# Side-chain swaps in a nanobody against a YD repeat-containing protein

The target was a YD repeat-containing protein from Antricoccus suffuscus, possibly a single domain of it.

Target sequence: MRTADTDATYYRTAATMAYPCGRLLRVTDDGTLAVYDQQQWRALGRAADVPDGAHAITAREASERVGQNA

Starting nanobody, numbered sequentially along the chain: QVQLVETGGGLVQAGGSLRLSCVASGGTSSINIMGWFRQAPGKERDFVAGILIRSGSAYYQDSVKGRFTISRDNAKNTVYLQMNSLKPEDTAVYYCKAVALSSSDSGGTYSVWGRGTLVTVSS

Modelled complex:
């Protein structure tokens, strides 16, 4: 598979009681905002809908979270 | 702190064209995403077009695809919305939005909105 996600921007949402390490978000070049949930990327909306309080993370950190936190 | 100012709204006949500008100032290097939204009377604010600052990639709501074009002038910290083939249904207040990164380690992303510019399309 091509590394299409190298052009995407990744974020971690703010911690909550349900998600104490936040949730992993991805923005792809088509402008889709998605969340990683139950081993799959689920579309949430458009890139402009990135929630307040999220922190940009590297593609390496995002890959590590996918490996740990399916 | 990022600030956004929209200009270019006005009255135009159906089938006409209009170009909106959104000028960003203050901390503009922290902006990751910019976009245009619109709000017609009695409706929720609705997405129109966006641009990913890092890649330059543009994306659009289906109803404006092929008619509207978003672009950025890197030197002027300005995002444009070229609106062609305007319809009465495009009548709305148009808002520019930026998603920026706080310089604070605890702040994260935040959204900034412009004040809006009115576009009226008469039939």
């Amino acid at each position: 598979m091509r590394t299409a996600d190298t052009d995407a921007t990744y974020y971690r949402t703010a911690a909550t009681m349900a998600y104490p390490c936040g949730r992993l978000l991805r923005v792809t070049d088509d402008g889709t905002l998605a969340v990683y949930d139950q081993q799959q990327w689920r579309a949430l909306g458009r890139a402009a809908d990135v929630p307040d309080g999220a922190h940009a993370i590297t593609a390496r950190e995002a890959s590590e979270r996918v490996g740990q936190n399916a | 702190q990022v600030q956004l100012v929209e200009t270019g709204g006005g009255l135009v006949q159906a089938g006409g064209s209009l170009r909106l500008s959104c000028v960003a100032s203050g901390g503009t290097s922290s902006i990751n995403i910019m976009g245009w939204f619109r709000q017609a009377p009695g409706k929720e604010r609705d997405f129109v077009a966006g641009i990913l600052i890092r890649s330059g990639s543009a994306y659009y709501q289906d109803s404006v695809k092929g008619r509207f074009t978003i672009s950025r002038d890197n030197a002027k910290n300005t995002v444009y919305l070229q609106m062609n083939s305007l319809k009465p249904e495009d009548t709305a207040v148009y808002y520019c939005k930026a998603v920026a990164l706080s310089s604070s380690d605890s702040g994260g992303t935040y959204s900034v909105w412009g004040r809006g510019t009115l576009v009226t399309v008469s039939s």

Every structure and every verdict on binding here was computed from a modelled interface, and none was measured.

## Ile33Arg

The first candidate, Ile33Arg in CDR1, was expected to hurt binding badly. Ile33 had rested against the target's Ala47 and Ala48, and with arginine no reliable arrangement of the complex emerged. Those small nonpolar residues probably offered a long, charged side chain neither room nor a partner.

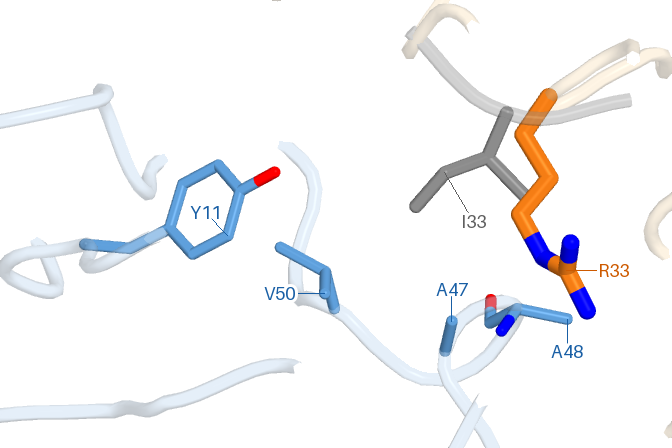
Ile33Arg near target Ala47 and Ala48, with the old side chain in gray, the new one in orange and target residues in blue. Only one of the repeated predictions is pictured each time, with dashes for its possible hydrogen bonds; the text goes by what most predictions agree on, which may be fewer bonds.

## Ser111Asn

In CDR3, Ser111Asn was expected to hurt relative to the starting design. Serine had hydrogen-bonded to the target's Asp52 through both backbone and side chain, whereas the asparagine candidate could not be placed with confidence. An amide can also donate hydrogen bonds, but its extra reach may have spoiled the close fit.

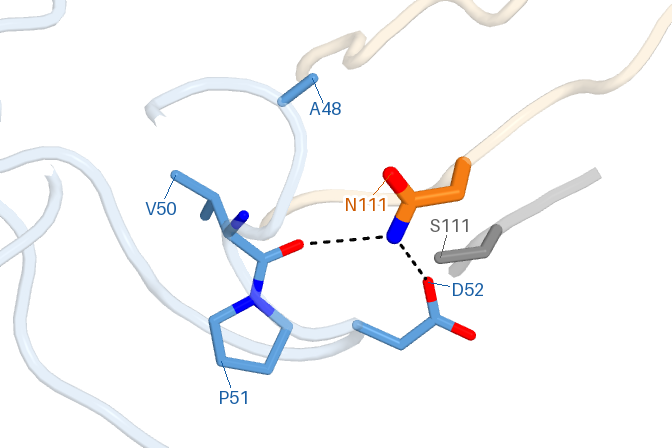
Ser111Asn beside target Pro51 and Asp52.

## Asn32Leu

The CDR1 swap Asn32Leu was expected to help, and this candidate became the current lead. Asparagine's hydrogen bond to target Tyr11 gave way to leucine packing against Tyr11 and Ala8, suggesting that the ring and methyl group there suited a nonpolar neighbor.

Elsewhere, the binder's Ile31 and Met34 settled against target Met1, and its Asn74 formed a backbone-to-backbone hydrogen bond with that residue. Ser55 lost its hydrogen bond to target Asp29, and Leu101 left target Ala56.

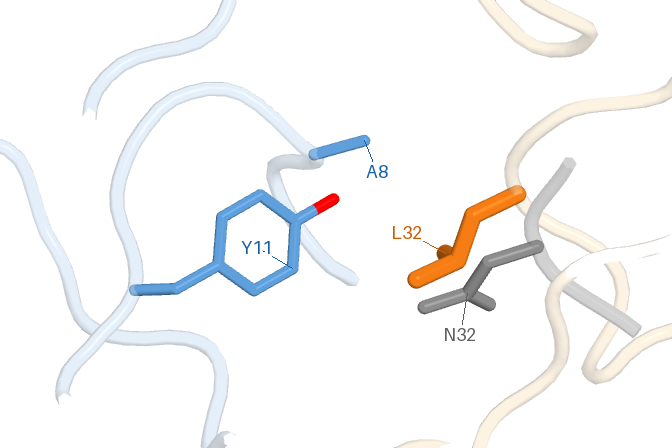
Asn32Leu with target Ala8 and Tyr11.

## Val99Met

Made on the lead carrying Leu32, Val99Met in CDR3 was expected to hurt severely. Valine had sat against target Ala48, while methionine left the binding mode uncertain. The longer chain may not have fitted a space suited to a compact residue.

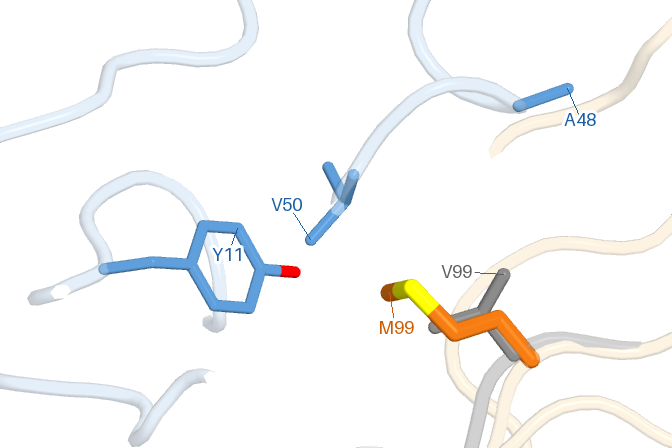
Val99Met near target Tyr11, Ala48 and Val50.

## Val99Leu

At the same position, Val99Leu was expected to hurt a great deal. Leucine contacted target Val50 instead of Ala48. The binder's Thr109 lost its own packing against Val50, and Asn77 lost a hydrogen bond to the backbone of target Met1. Together with methionine, this suggested that hydrophobicity was not enough here and that valine's small size mattered.

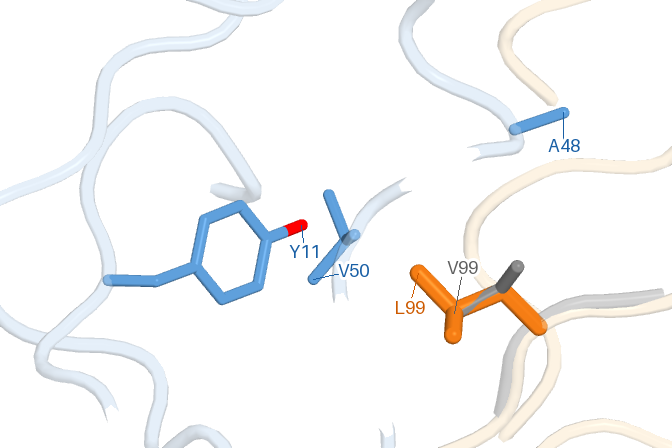
Val99Leu with target Tyr11, Ala48 and Val50.

## Ile33Glu

Ile33Glu put an acid into CDR1 and was expected to hurt sharply. Where isoleucine had covered target Ala47 and Ala48, glutamate gave no dependable complex. Both charges had now fared poorly here, which pointed to the cost of burying a charge against a nonpolar patch.

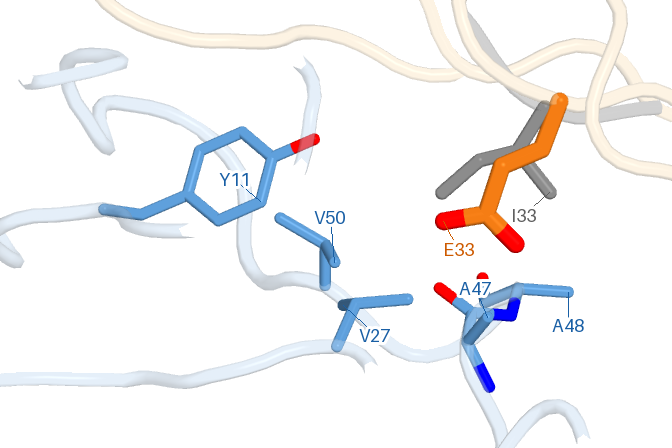
Ile33Glu among target Val27, Ala47, Ala48 and Val50.

## Leu101Lys

The candidate with Leu101Lys in CDR3 was expected to hurt binding heavily. In the current lead, Leu101 leaned on target Thr6, but the lysine version had no trustworthy placement. Trading a branched hydrocarbon for a flexible, charged chain may have cost packing without supplying a salt bridge.

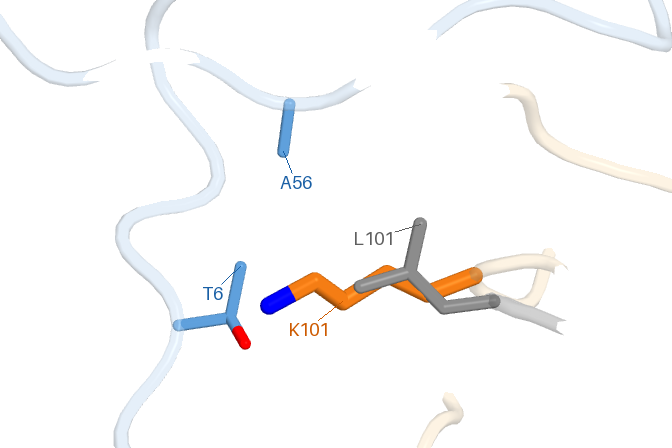
Leu101Lys near target Thr6 and Ala56.

## Ser29Ile

Ser29Ile in CDR1 was expected to make little difference, and it was not kept. Serine had only grazed target Arg2 and Ala4. Isoleucine packed against Arg2, and its backbone hydrogen-bonded to that of Ala4. The contacts did not explain why this closer association brought no predicted gain.

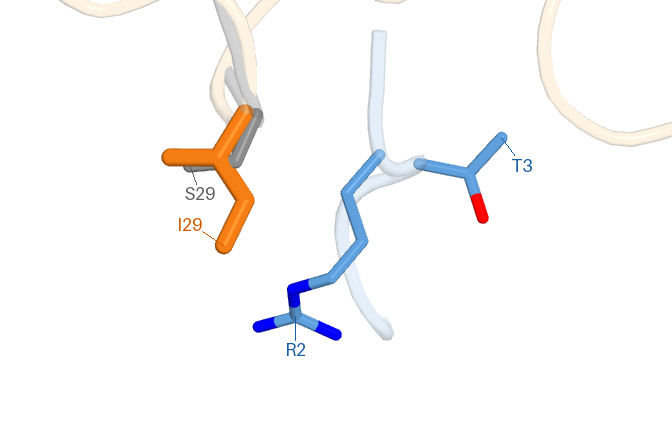
Ser29Ile beside target Arg2 and Thr3.

## Ser57Thr

Adding a methyl group in CDR2 through Ser57Thr was expected to hurt greatly. Serine had lain against target Asp29, and the threonine candidate found no convincing position on the target. Since the hydroxyl remained, branching next to the backbone was a plausible cause, through either crowding or a change in loop shape.

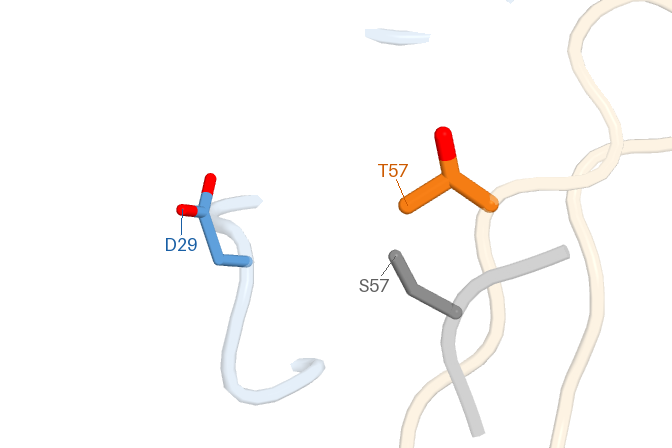
Ser57Thr next to target Asp29.

## Tyr59Val

Tyr59Val, also in CDR2, was expected to hurt by a wide margin. Tyrosine had spanned the target's Asp30, Gly31, Arg46 and Ala47 while hydrogen-bonding to the backbone of Ala48. With valine the complex became uncertain, probably because a short side chain could supply neither the broad ring nor the hydroxyl at its tip.

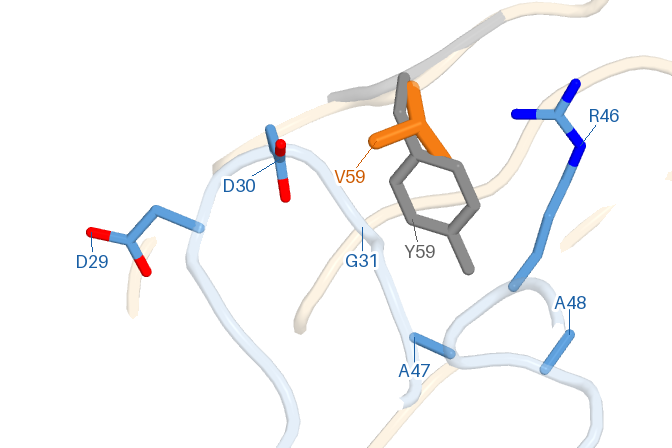
Tyr59Val with target Asp30, Gly31, Arg46, Ala47 and Ala48.

## Arg54Ser

Shortening a CDR2 side chain with Arg54Ser was expected to hurt badly. Arginine had only brushed the target stretch from Ala4 to Asp7, yet serine yielded no reliable binding mode. Such light contacts did not account for the size of the effect, although lost attraction to the acidic Asp5 and Asp7 may have contributed.

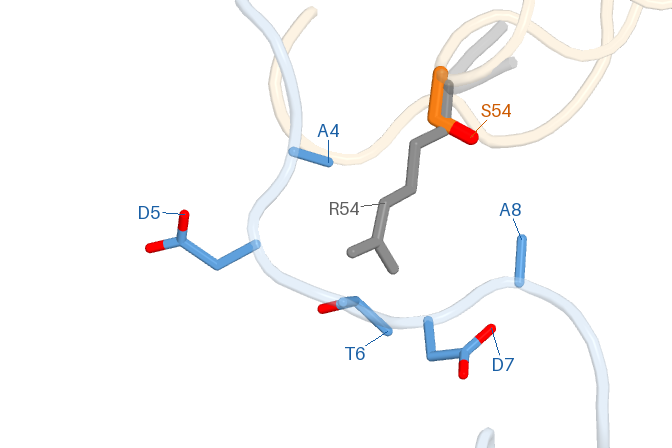
Arg54Ser alongside target Ala4, Asp5, Thr6 and Asp7.

## Leu52Met

The CDR2 swap Leu52Met was expected to hurt severely. Leucine had packed against target Val27, whereas methionine lay against Asp29. The binder's Ile31 and Met34 also came away from target Met1, and Leu32 from target Ala8. Leucine's branched shape may therefore have helped to seat neighboring CDR1 as well.

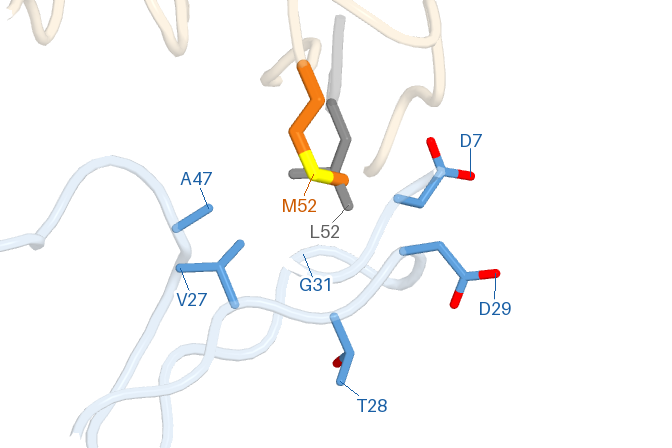
Leu52Met near target Val27, Thr28 and Asp29.

## Gly107Phe

Gly107Phe in CDR3 was expected neither to help nor to hurt, so the current lead stood. Glycine had skimmed target Gly53 and His55, and phenylalanine made similarly faint contact with Ala54 and His55. The binder's Asn77 lost its hydrogen bond to the backbone of target Met1. The ring apparently found little surface to cover.

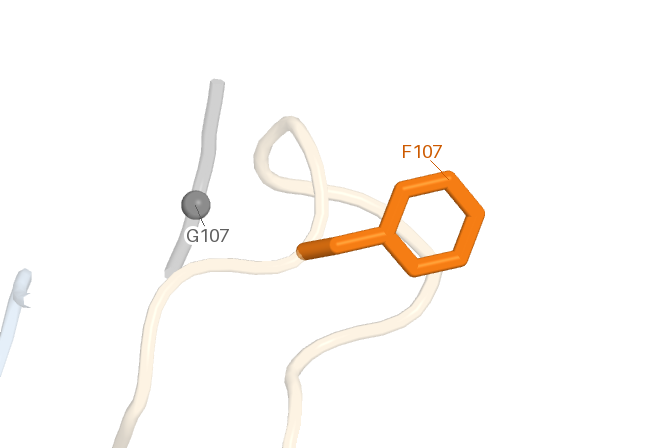
Close-up of Gly107Phe in the binder.

## Gly108Arg

One residue along, Gly108Arg was expected to help, and it joined Leu32 in the current lead. Glycine had made only glancing contact with target Gly53, Ala54 and His55, while arginine packed against Gly53 and His55. Within CDR3, Val99 gained contact with target Val50, and Leu101 returned to target Ala56. No salt bridge appeared, so the benefit probably came from added packing and a better-seated loop.

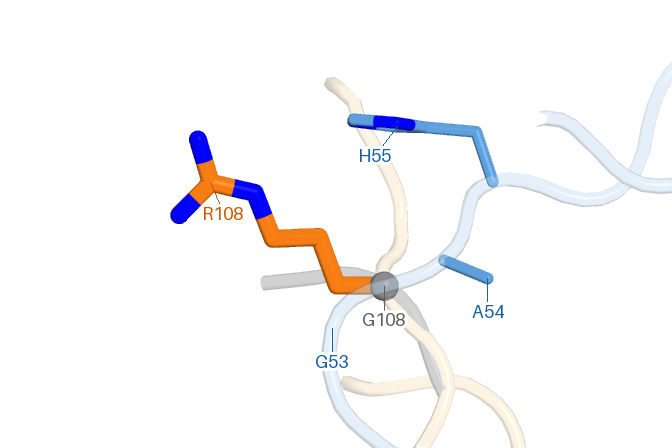
Gly108Arg with target Gly53, Ala54 and His55.

## Leu52Glu

Against this new lead, Leu52Glu in CDR2 was expected to hurt greatly. Leucine by then touched both Val27 and Asp29 of the target, and the glutamate candidate could not be positioned reliably. A carboxylate was likely a poor match for nonpolar Val27 and may have been repelled by Asp29. Given the methionine result, both shape and nonpolar character seemed to count.

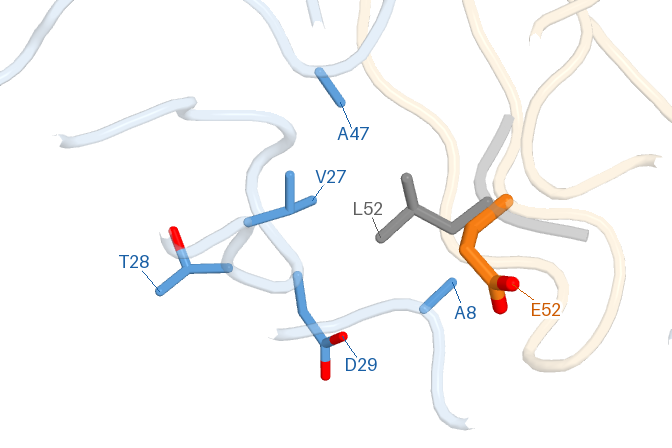
Leu52Glu near target Val27, Thr28 and Asp29.

## Met34Val

With Met34Val in CDR1, binding was expected to stay about level, and the swap was not carried forward. Methionine had rested on target Met1, while valine made no lasting contact with the target. That particular contact appeared to be dispensable.

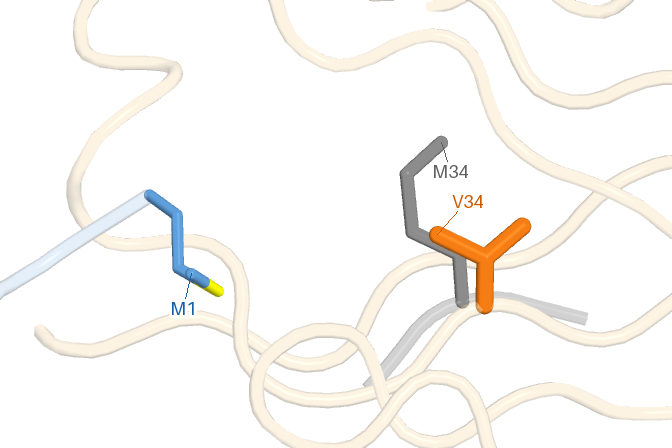
Met34Val beside target Met1.

## Ser57Asn

Ser57Asn in CDR2 was expected to be roughly neutral, leaving the lead unchanged. Asparagine kept serine's packing against target Asp29 and added a hydrogen bond to its backbone. The binder's Ser29 gained contact with target Arg2, but Arg54 lost a hydrogen bond to the backbone of target Thr6, so gains and losses may have cancelled. Tolerance of asparagine suggested that threonine's problem had been its branching near the backbone more than its size.

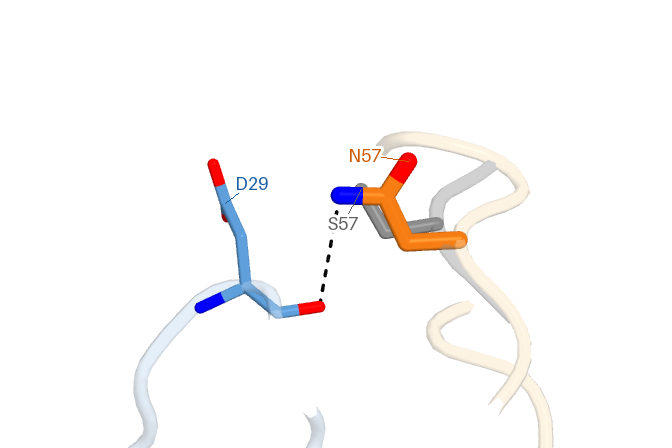
Ser57Asn next to target Asp29.

## Tyr59Trp

Enlarging the CDR2 aromatic with Tyr59Trp was expected to hurt. Tryptophan retained contact with target Asp30, Gly31 and Ala47, but lacked tyrosine's packing against Arg46 and its hydrogen bond to the Ala48 backbone. The binder's Leu52 also parted from target Val27 and Asp29. A ring seemed to preserve part of what valine had lost, without reproducing tyrosine's fit.

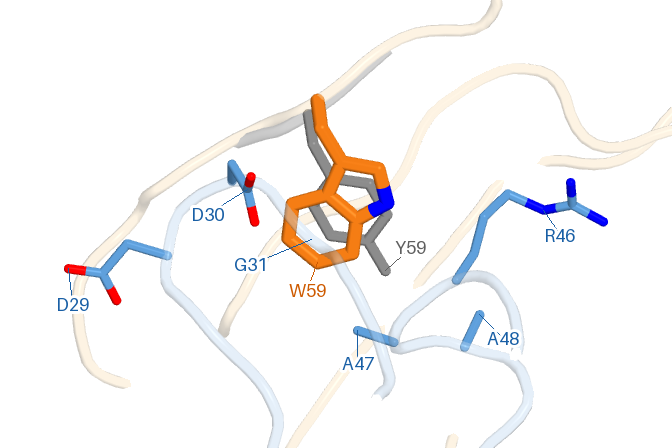
Tyr59Trp with target Asp30, Gly31, Arg46, Ala47 and Ala48.

## Thr109Asp

In CDR3, Thr109Asp was expected to hurt heavily. Threonine had nestled against target Tyr11, Val50 and Ala54, hydrogen-bonded to the backbone of Pro51, Gly53 and Ala54, and paired its own backbone with Gly53 and Ala54. Aspartate produced no credible complex. Its carboxylate could not replace a hydroxyl as a hydrogen-bond donor, and was probably unwelcome among backbone carbonyls and nonpolar groups.

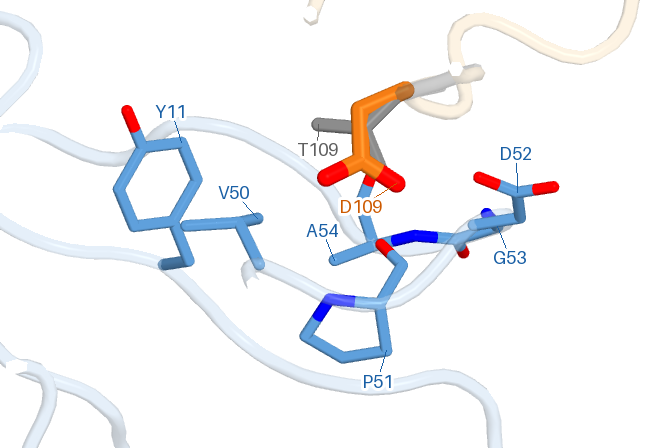
Thr109Asp among target Tyr11, Val50, Pro51, Gly53 and Ala54.

## The resulting design

The best design overall carried Asn32Leu and Gly108Arg. Together they were expected to help greatly relative to the start, although the predicted interface was only moderately confident.

Final sequence: QVQLVETGGGLVQAGGSLRLSCVASGGTSSILIMGWFRQAPGKERDFVAGILIRSGSAYYQDSVKGRFTISRDNAKNTVYLQMNSLKPEDTAVYYCKAVALSSSDSGRTYSVWGRGTLVTVSS

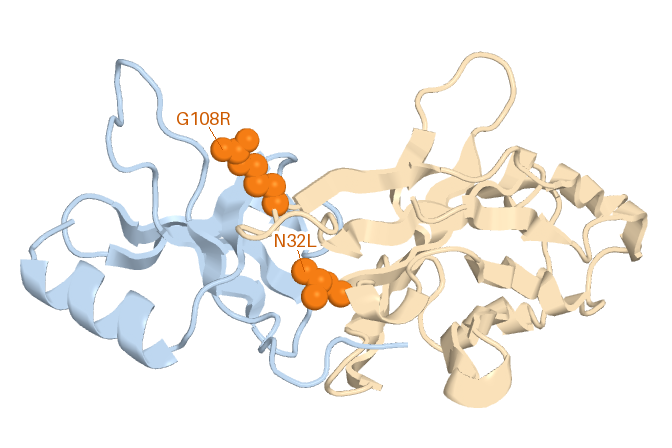
The whole final complex, with the target in pale blue, the binder in pale orange and the Leu32 and Arg108 side chains as orange spheres.

## What the predictions favored

The predictions favored closely fitted nonpolar side chains on the binder: Ile33 against target Ala47 and Ala48, compact Val99 against Ala48 and Val50, Leu52 against Val27 and Asp29, and Leu101 against Thr6 and Ala56. They also favored hydroxyl-bearing residues, with Tyr59 reaching the target's Ala48 backbone, Thr109 engaging its Pro51 to Ala54 stretch, and Ser111 meeting its Asp52. The binder's Arg54 was worth keeping despite its sparse contacts.

Predicted gains came from extra packing, with leucine at binder position 32 over target Ala8 and Tyr11, and arginine at 108 along target Gly53 and His55. The swaps tried at binder positions 29, 34 and 107 mattered little. The changes to avoid were charge at 33, 52, 101 or 109, longer side chains at 99 or 111, methionine at 52, threonine at 57, and either valine or tryptophan in place of Tyr59.